Researcher: The target is an Ead/Ea22-like family protein from the Klebsiella/Raoultella group.

Target sequence: MTTDITELTPESARESGSILIIVAARMARREFFTPLHALCESGKRVVSTRTLCDAVERAEEHMVSQVSKIVDGHNRLTKKLKEAESRNAELVEALEKAQAENTAGVAGIAESYETTISMLKSRIAGLESRTVKLPDLRQIVSGDRYVWSDGVYNYSQDVKVALAAAGIKVKAE

Starting minibinder: SNEERKEGLEILLEMIAKKYRLIKRLVEIYKKAQSKDQKKQVANHIRVFIEALRDLIDYARKEFGVDGFEKIEEFLEEAEKLI

Folding the sequences together gives this model.
């Protein structure tokens, strides 16, 4: 730095600061990157050329660094979003497949049970249609033995009643 | 004075070199940007810096008689075509 603010004259300021004033005026028109905007707003200050250049460079470096961070951050978030969307699509597909397999499995089990129930109903109907034929007791009856024939007859009637109560069909003679 | 003029030239050449490097960084950021809007915004920054750098180069030529910026100017033209 060759200029002392306390020793500036109008001529000295004009000579040493002319390039800086021109650059500042041009940079101030660029509203996004003019760190000199704050210096121009104060309007009454004279700074060394070196100090002004350092301030401009630091502001420009900061701006470029922030732009880089924003772009990098956006790229990271975009990548994460795409990965999440892909995982969601994979999960939806897997869920739909699992639901279809479960539905098919339940339908298959239901058909198996219906078949088994039909078979069991047919077996029950066959068992319920079975009859038991009791022997003809009158062929056993003879003379002195008809008292035992009466007892046998009564017992056979008790057996028929017991079978009927148990739900077993007895065939008539 | 001759010493003040020499220091002014040194500062000007430093400004030119540093701004050239910043433009190169912005071009790389432009290439990395994936959003159309981000590319537009970075391109606007690049245009502003290119205009400022050309002003500095013109000043160096007219007021100090210094030249040799052909490589820089070729890069600036390539950058403008890219964006």
């Amino acid at each position: 730095m060759t200029t002392d603010i306390t020793e500036l004259t109008p001529e000295s300021a004009r000579e040493s600061g002319s390039i800086l004033i021109i650059v500042a005026a041009r940079m101030a028109r660029r509203e996004f990157f003019t760190p000199l905007h704050a210096l121009c707003e104060s309007g009454k200050r004279v700074v060394s050329t070196r100090t002004l250049c350092d301030a401009v460079e630091r502001a420009e470096e900061h701006m470029v660094s922030q732009v880089s961070k924003i772009v990098d951050g956006h790229n990271r978030l975009t990548k994460k979003l795409k990965e999440a969307e892909s995982r969601n699509a994979e999960l939806v597909e897997a869920l739909e497949k699992a639901q279809a397999e479960n539905t098919a499995g339940v339908a298959g089990i239901a058909e198996s049970y219906e078949t088994t129930i039909s078979m069991l109903k047919s077996r029950i109907a066959g068992l319920e249609s079975r009859t038991v034929k009791l022997p003809d007791l009158r062929q056993i009856v003879s003379g002195d033995r008809y008292v035992w024939s009466d007892g046998v007859y009564n017992y056979s009637q008790d057996v028929k009643v017991a079978l009927a109560a148990a739900g077993i069909k007895v065939k008539a003679e | 004075s001759n010493e003040e003029r020499k220091e002014g030239l040194e500062i000007l050449l430093e400004m030119i070199a540093k701004k050239y490097r910043l433009i190169k960084r912005l071009v790389e950021i432009y290439k990395k940007a994936q959003s159309k809007d981000q590319k537009k915004q970075v391109a606007n920054h690049i245009r502003v810096f290119i205009e400022a750098l050309r002003d500095l180069i013109d000043y160096a030529r007219k007021e100090f008689g210094v030249d040799g910026f052909e490589k820089i100017e070729e890069f600036l033209e390539e950058a403008e075509k890219l964006i």

Every structure and binding outcome here is computed rather than measured.

The first step is Glu51 to Gln with Asp55 to Glu, on the binder's second helix. Both original residues form salt bridges with target Arg30. Does this weaken or strengthen binding?

Modeller: Neither; predicted binding is steady, and the start remains the baseline. The binder shifts and neither new residue holds a contact, so those bridges seem dispensable here.

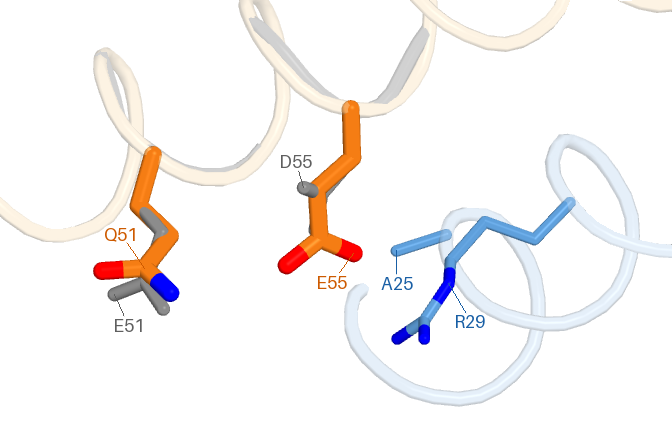
Glu51 to Gln and Asp55 to Glu near target Ala25 and Arg29, with old side chains gray, new ones orange and target residues blue. Dashes in these pictures mark polar contacts in a single prediction; the discussion ignores those that don't recur across predictions.

Researcher: Binder Glu14 pairs with target Arg50, and binder Gln38 rests on target His74. Do Glu14 to Pro and Gln38 to Lys give the target a stronger partner?

Modeller: No, an equivalent one in the predictions, so neither is kept. Pro14 gives up the salt bridge, while Lys38 lies against target Ile70 and His74. A loss and a gain may cancel.

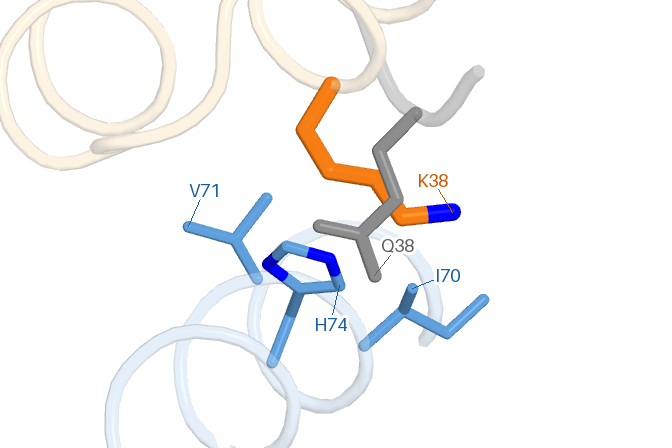
Gln38 to Lys beside target Ile70, Val71 and His74.

Researcher: On the second helix, Val48 has no stable contact and Ala52 grazes target Arg30. Could Val48 to Glu with Ala52 to Asp weaken the interaction?

Modeller: Unlikely; it is predicted to strengthen it, and this becomes the baseline. Both acids pair with target Arg30, and Asp52 also reaches target Arg26 and Val23. Complementing the two arginines probably outweighs repulsion between Asp52 and target Glu60, though either replacement could be responsible.

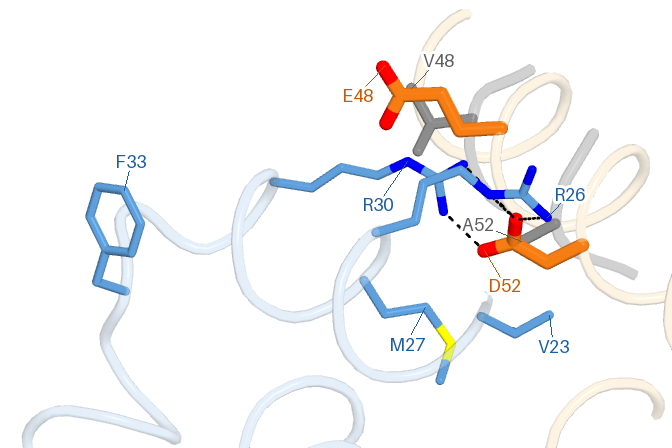
Val48 to Glu and Ala52 to Asp near target Val23, Arg26 and Arg30.

Researcher: On the first helix, Ile29 sits against target Val67, Ser68 and Val71, while Lys32 pairs with target Asp72 and hydrogen-bonds to the Asn75 backbone. Is the variant with Ile29 to Met and Lys32 to His a stronger binder?

Modeller: No, it is predicted to be far weaker. Met29 trades target Val71 for Val64, and His32 keeps the backbone bond but loses the salt bridge. Branched isoleucine may fit better, and mostly uncharged histidine is a poor substitute for lysine opposite an acid.

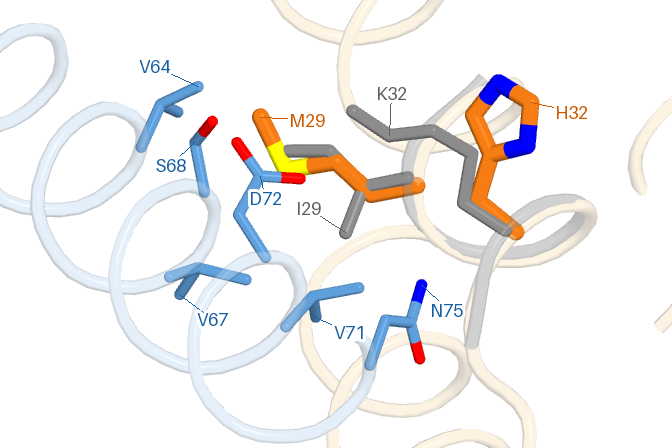
Ile29 to Met and Lys32 to His near target Val64, Val71, Asp72 and Asn75.

Researcher: Binder Asp52 bridges target Arg26 and Arg30; Ala79, on the third helix, has no steady contact. Before I order Asp52 to Lys with Ala79 to Val, does it hurt binding?

Modeller: Yes, predicted binding suffers. Val79 stays off the target, and Lys52 only brushes target Glu60. Binder Glu48 and Asp55 lose their arginine partners too, suggesting that a positive charge unsettles the whole acidic cluster.

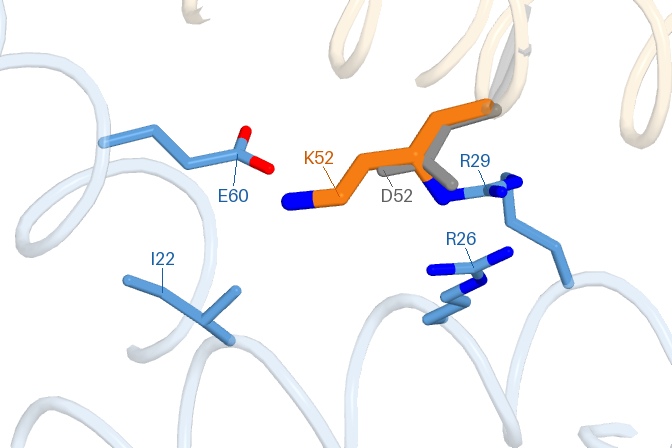
Asp52 to Lys near target Arg26, Arg29 and Glu60.

Researcher: Binder Glu14 and Glu48 pair with target Arg50 and Arg30, respectively. How does Glu14 to Phe with Glu48 to Lys stack up against the baseline?

Modeller: Behind it in predicted binding. The binder moves, Phe14 skims target Glu57, and Lys48 pairs with target Glu31. Binder Ile11 loses its hold on target Arg50 and Cys53. Since Glu14 was lost earlier without evident cost, the charge reversal or lost packing seems likelier to matter.

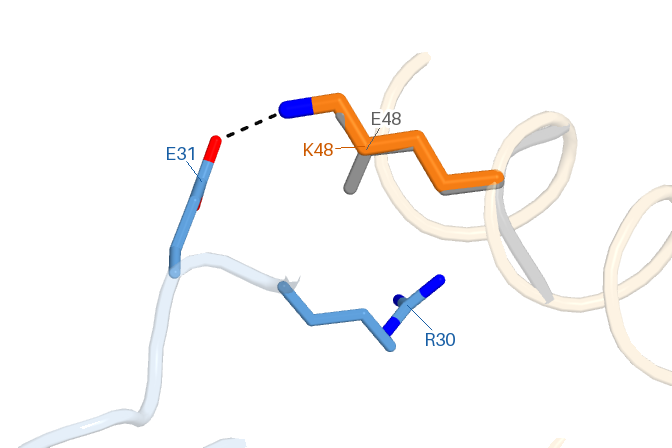
Glu48 to Lys beside target Arg30 and Glu31.

Researcher: Binder Gly8 hardly reaches target Leu20, and binder His45 lies on target Met63. Does Gly8 to Asn with His45 to Arg weaken or strengthen binding?

Modeller: It strengthens predicted binding, and both carry forward. Asn8 offers target Leu20 a side chain to rest against. Arg45 keeps Met63 and is long enough to pair with target Glu31, despite nearby Arg30. Binder Glu4 also hydrogen-bonds to the target's Met1 backbone. Any of these may contribute.

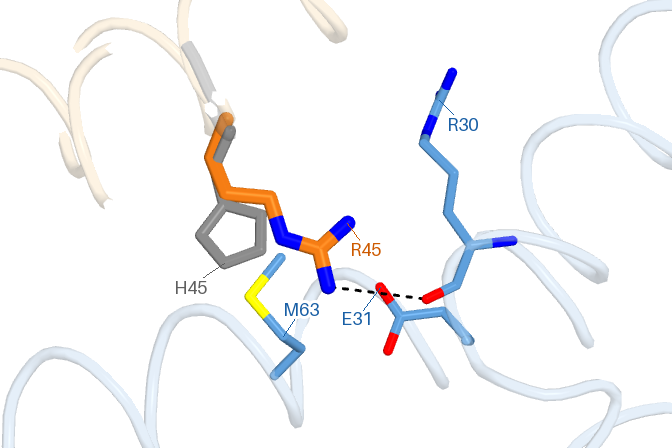
His45 to Arg among target Arg30, Glu31 and Met63.

Researcher: Binder Glu7 pairs with target Arg50; binder Lys19 pairs with target Glu60, close to the like-charged Arg30. Do Glu7 to Ser and Lys19 to Ile make a stronger partner?

Modeller: No, a much weaker one, as modelled. Ser7 holds no contact, Ile19 leans on target Arg26, and binder Asn8 and Ile11 leave target Leu20. Relieving the repulsion apparently cannot repay the lost bridges and packing.

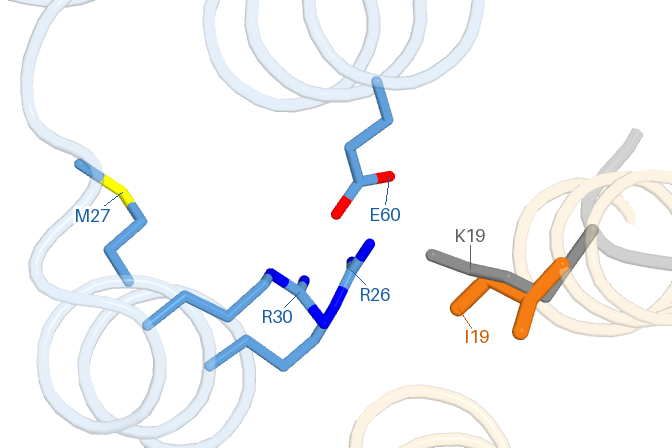
Lys19 to Ile near target Arg26, Met27, Arg30 and Glu60.

Researcher: Binder Glu14 pairs with target Arg50, and binder Leu56 covers target Val23. Could Glu14 to His with Leu56 to Arg weaken the interaction?

Modeller: Yes, the prediction is a large weakening. His14 hydrogen-bonds to target Glu57 and Arg56 pairs with target Glu60, but the binder shifts and gives up contacts with Val23 and Leu20. The new polar links probably cannot replace that hydrophobic cover.

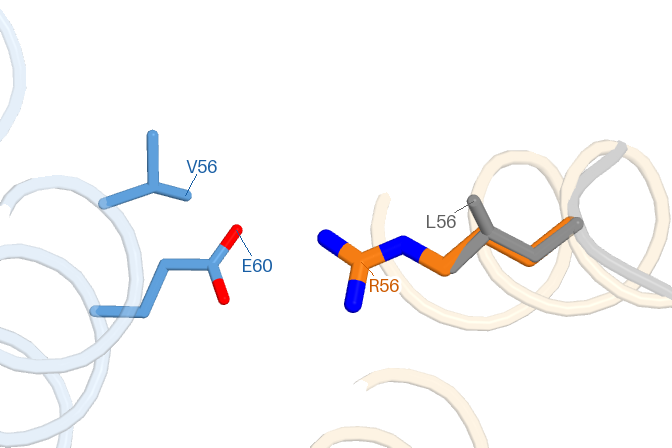
Leu56 to Arg near target Val56 and Glu60.

Researcher: Binder Glu7 pairs with target Arg50, and binder Phe49 lies across target Glu60, Met63 and Val64. Is the variant with Glu7 to Asp and Phe49 to Tyr stronger?

Modeller: No, it is computed to be equivalent, so the baseline stays. The shorter Asp7 scarcely reaches Arg50, and Tyr49 retains only Glu60. The contacts don't explain why this costs so little.

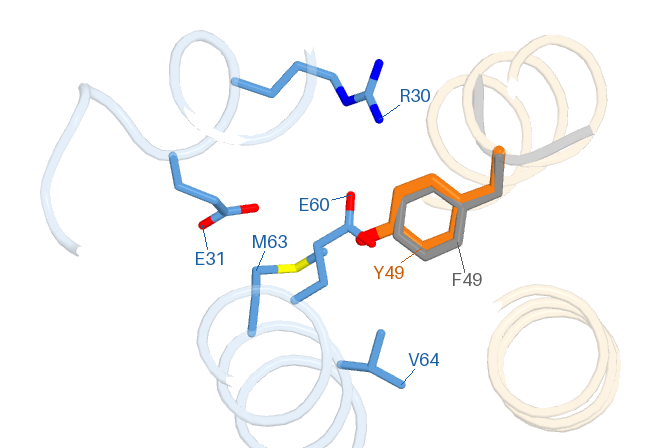
Phe49 to Tyr beside target Glu60, Met63 and Val64.

Researcher: Ser35, in a binder loop, grazes target His74, while binder Asp52 holds target Arg26 and Arg30. Would Ser35 to Tyr with Asp52 to Met hurt binding?

Modeller: Yes, predicted binding suffers badly. Tyr35 rests on target His74 and hydrogen-bonds to Thr78. Met52 lies against Arg30 but cannot form salt bridges, which is the likelier cause.

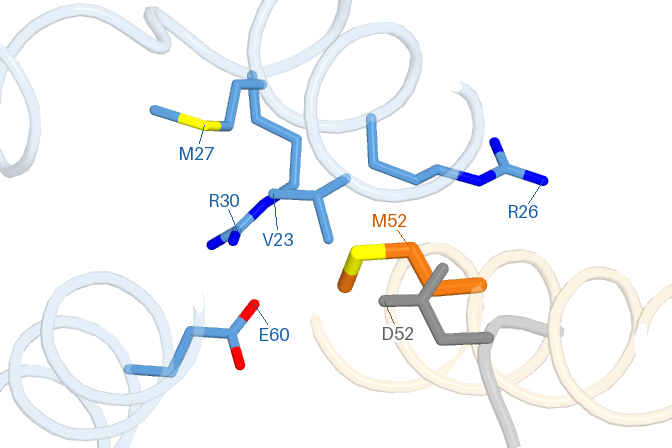
Asp52 to Met near target Val23, Arg26 and Arg30.

Researcher: Binder Ile11 nestles among target Leu20, Thr49, Arg50 and Cys53, and the loop residue Ala33 touches target Val71. How does Ile11 to Asn with Ala33 to Pro compare?

Modeller: It falls far behind in predicted binding. Asn11 has just a hydrogen bond to target Arg50, and neighbouring binder residues lose their contacts. Pro33 only skims target Val71 and Asn75. Putting a polar group in the isoleucine's niche plausibly loosens that end of the helix, though proline may contribute.

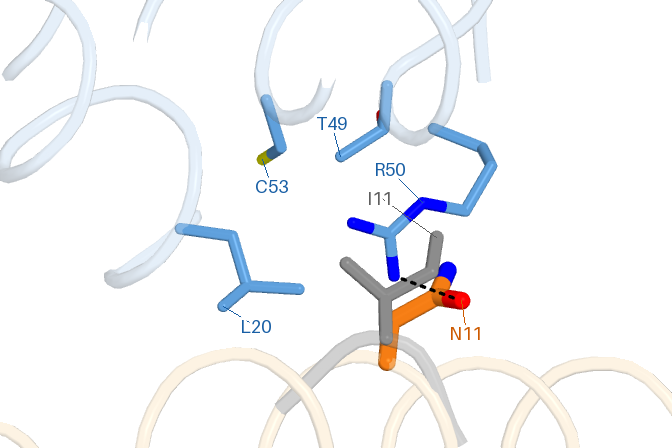
Ile11 to Asn among target Leu20, Thr49, Arg50 and Cys53.

Researcher: Binder Leu26 sits on target Val64, and binder Asp52 spans the two arginines. Does Leu26 to Gly with Asp52 to Glu weaken or strengthen binding?

Modeller: It sharply weakens predicted binding. Gly26 loses the contact, and glycine tends to destabilize helices. The longer Glu52 keeps target Arg30 but exchanges Arg26 and Val23 for Met27. Reach may matter as well as charge, but the glycine alone could explain the drop.

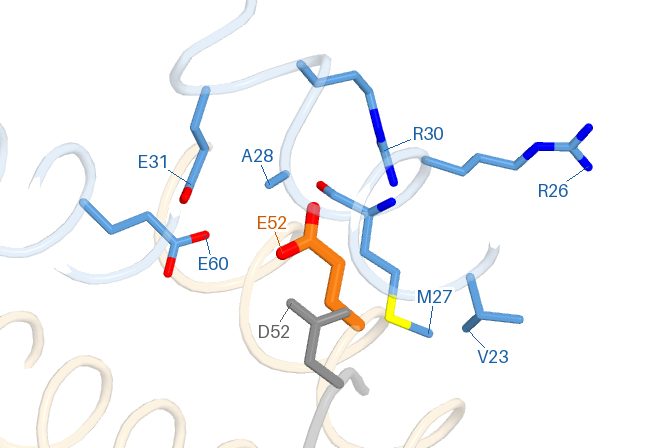
Asp52 to Glu near target Val23, Arg26, Met27 and Arg30.

Researcher: Binder Arg45 engages target Glu31 and Met63, near Asp52 and its arginine partners. Do Arg45 to Phe and Asp52 to Lys give a stronger partner?

Modeller: No, a weaker one by prediction. Phe45 lies on target Met63 and Val67, and Lys52 on target Met27. Both positions lose their salt bridges, and the added packing apparently does not compensate.

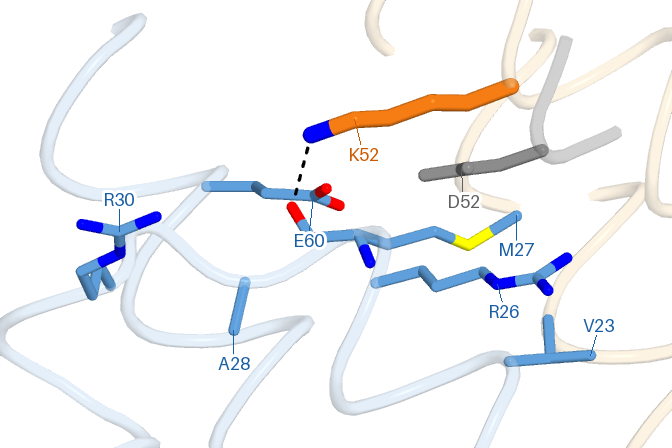
Asp52 to Lys near target Arg26, Met27 and Arg30.

Researcher: Binder Glu7 pairs with target Arg50, and binder Leu22 lies against target Glu60, Glu61 and Val64. Could Glu7 to Arg with Leu22 to His weaken the interaction?

Modeller: Yes, it is expected to. Arg7 finds no partner. His22 keeps leucine's contacts and hydrogen-bonds to target Glu57, but binder Lys18 loses its bridge to that acid. Repulsion from Arg50 or a more polar neighbour for Val64 could be responsible.

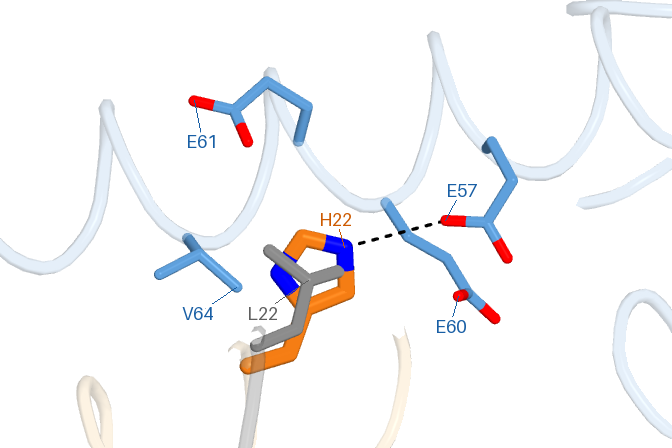
Leu22 to His among target Glu57, Glu60, Glu61 and Val64.

Researcher: The binder's loop residue Gln34 touches target Asn75, and binder Asp55 pairs with target Arg26. Is the variant with Gln34 to Glu and Asp55 to Ala stronger?

Modeller: No, it is modelled as weaker. Glu34 still touches Asn75, while Ala55 loses contact. The missing bridge may matter, although this position lost a different bridge in the first step without evident cost, so the added loop charge is also a suspect.

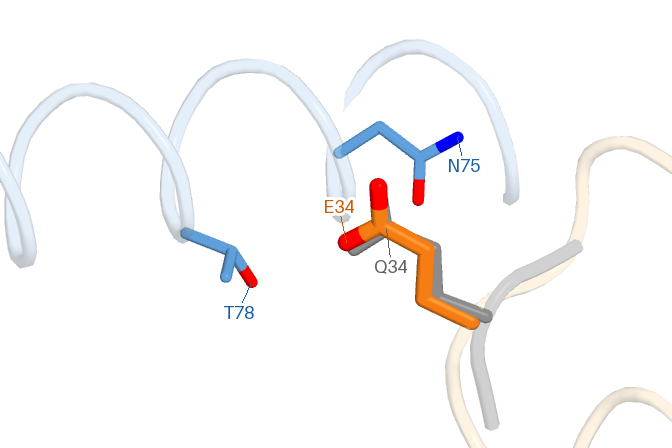
Gln34 to Glu beside target Asn75 and Thr78.

Researcher: Which design is best overall?

Modeller: The one carrying Gly8 to Asn, His45 to Arg, Val48 to Glu and Ala52 to Asp. It is predicted to bind far better than the start, with a confidently modelled interface.

Final sequence: SNEERKENLEILLEMIAKKYRLIKRLVEIYKKAQSKDQKKQVANRIREFIEDLRDLIDYARKEFGVDGFEKIEEFLEEAEKLI

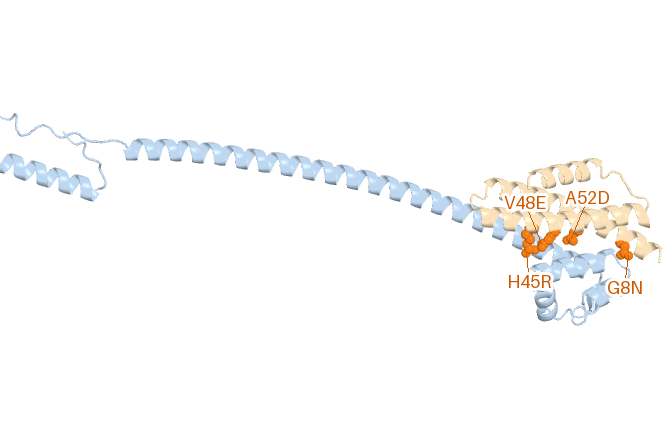
The final complex, with the target pale blue, the binder pale orange and side chains that differ from the start as orange spheres.

Researcher: What does this target want from a binder?

Modeller: The predictions favor hydrophobic packing flanked by matched charges, though paired replacements leave individual contributions uncertain. On the binder's first helix, they favor Ile11 by target Leu20 and Cys53, Asn8 on Leu20, Leu22 and Leu26 on Val64, and Ile29 on Val67 and Val71. Lysines at binder positions 19 and 32 complement target Glu60 and Asp72.

On the second helix, they favor acids at 48, 52 and 55 facing target Arg26 and Arg30, especially aspartate at 52, with Arg45 reaching target Glu31 and Leu56 covering target Val23. Binder positions 14, 38, 49 and 51 tolerate some change. The predictions argue against positive charges facing the target's arginines, polar residues or glycine at the hydrophobic anchors, and trading the central salt bridges for extra packing.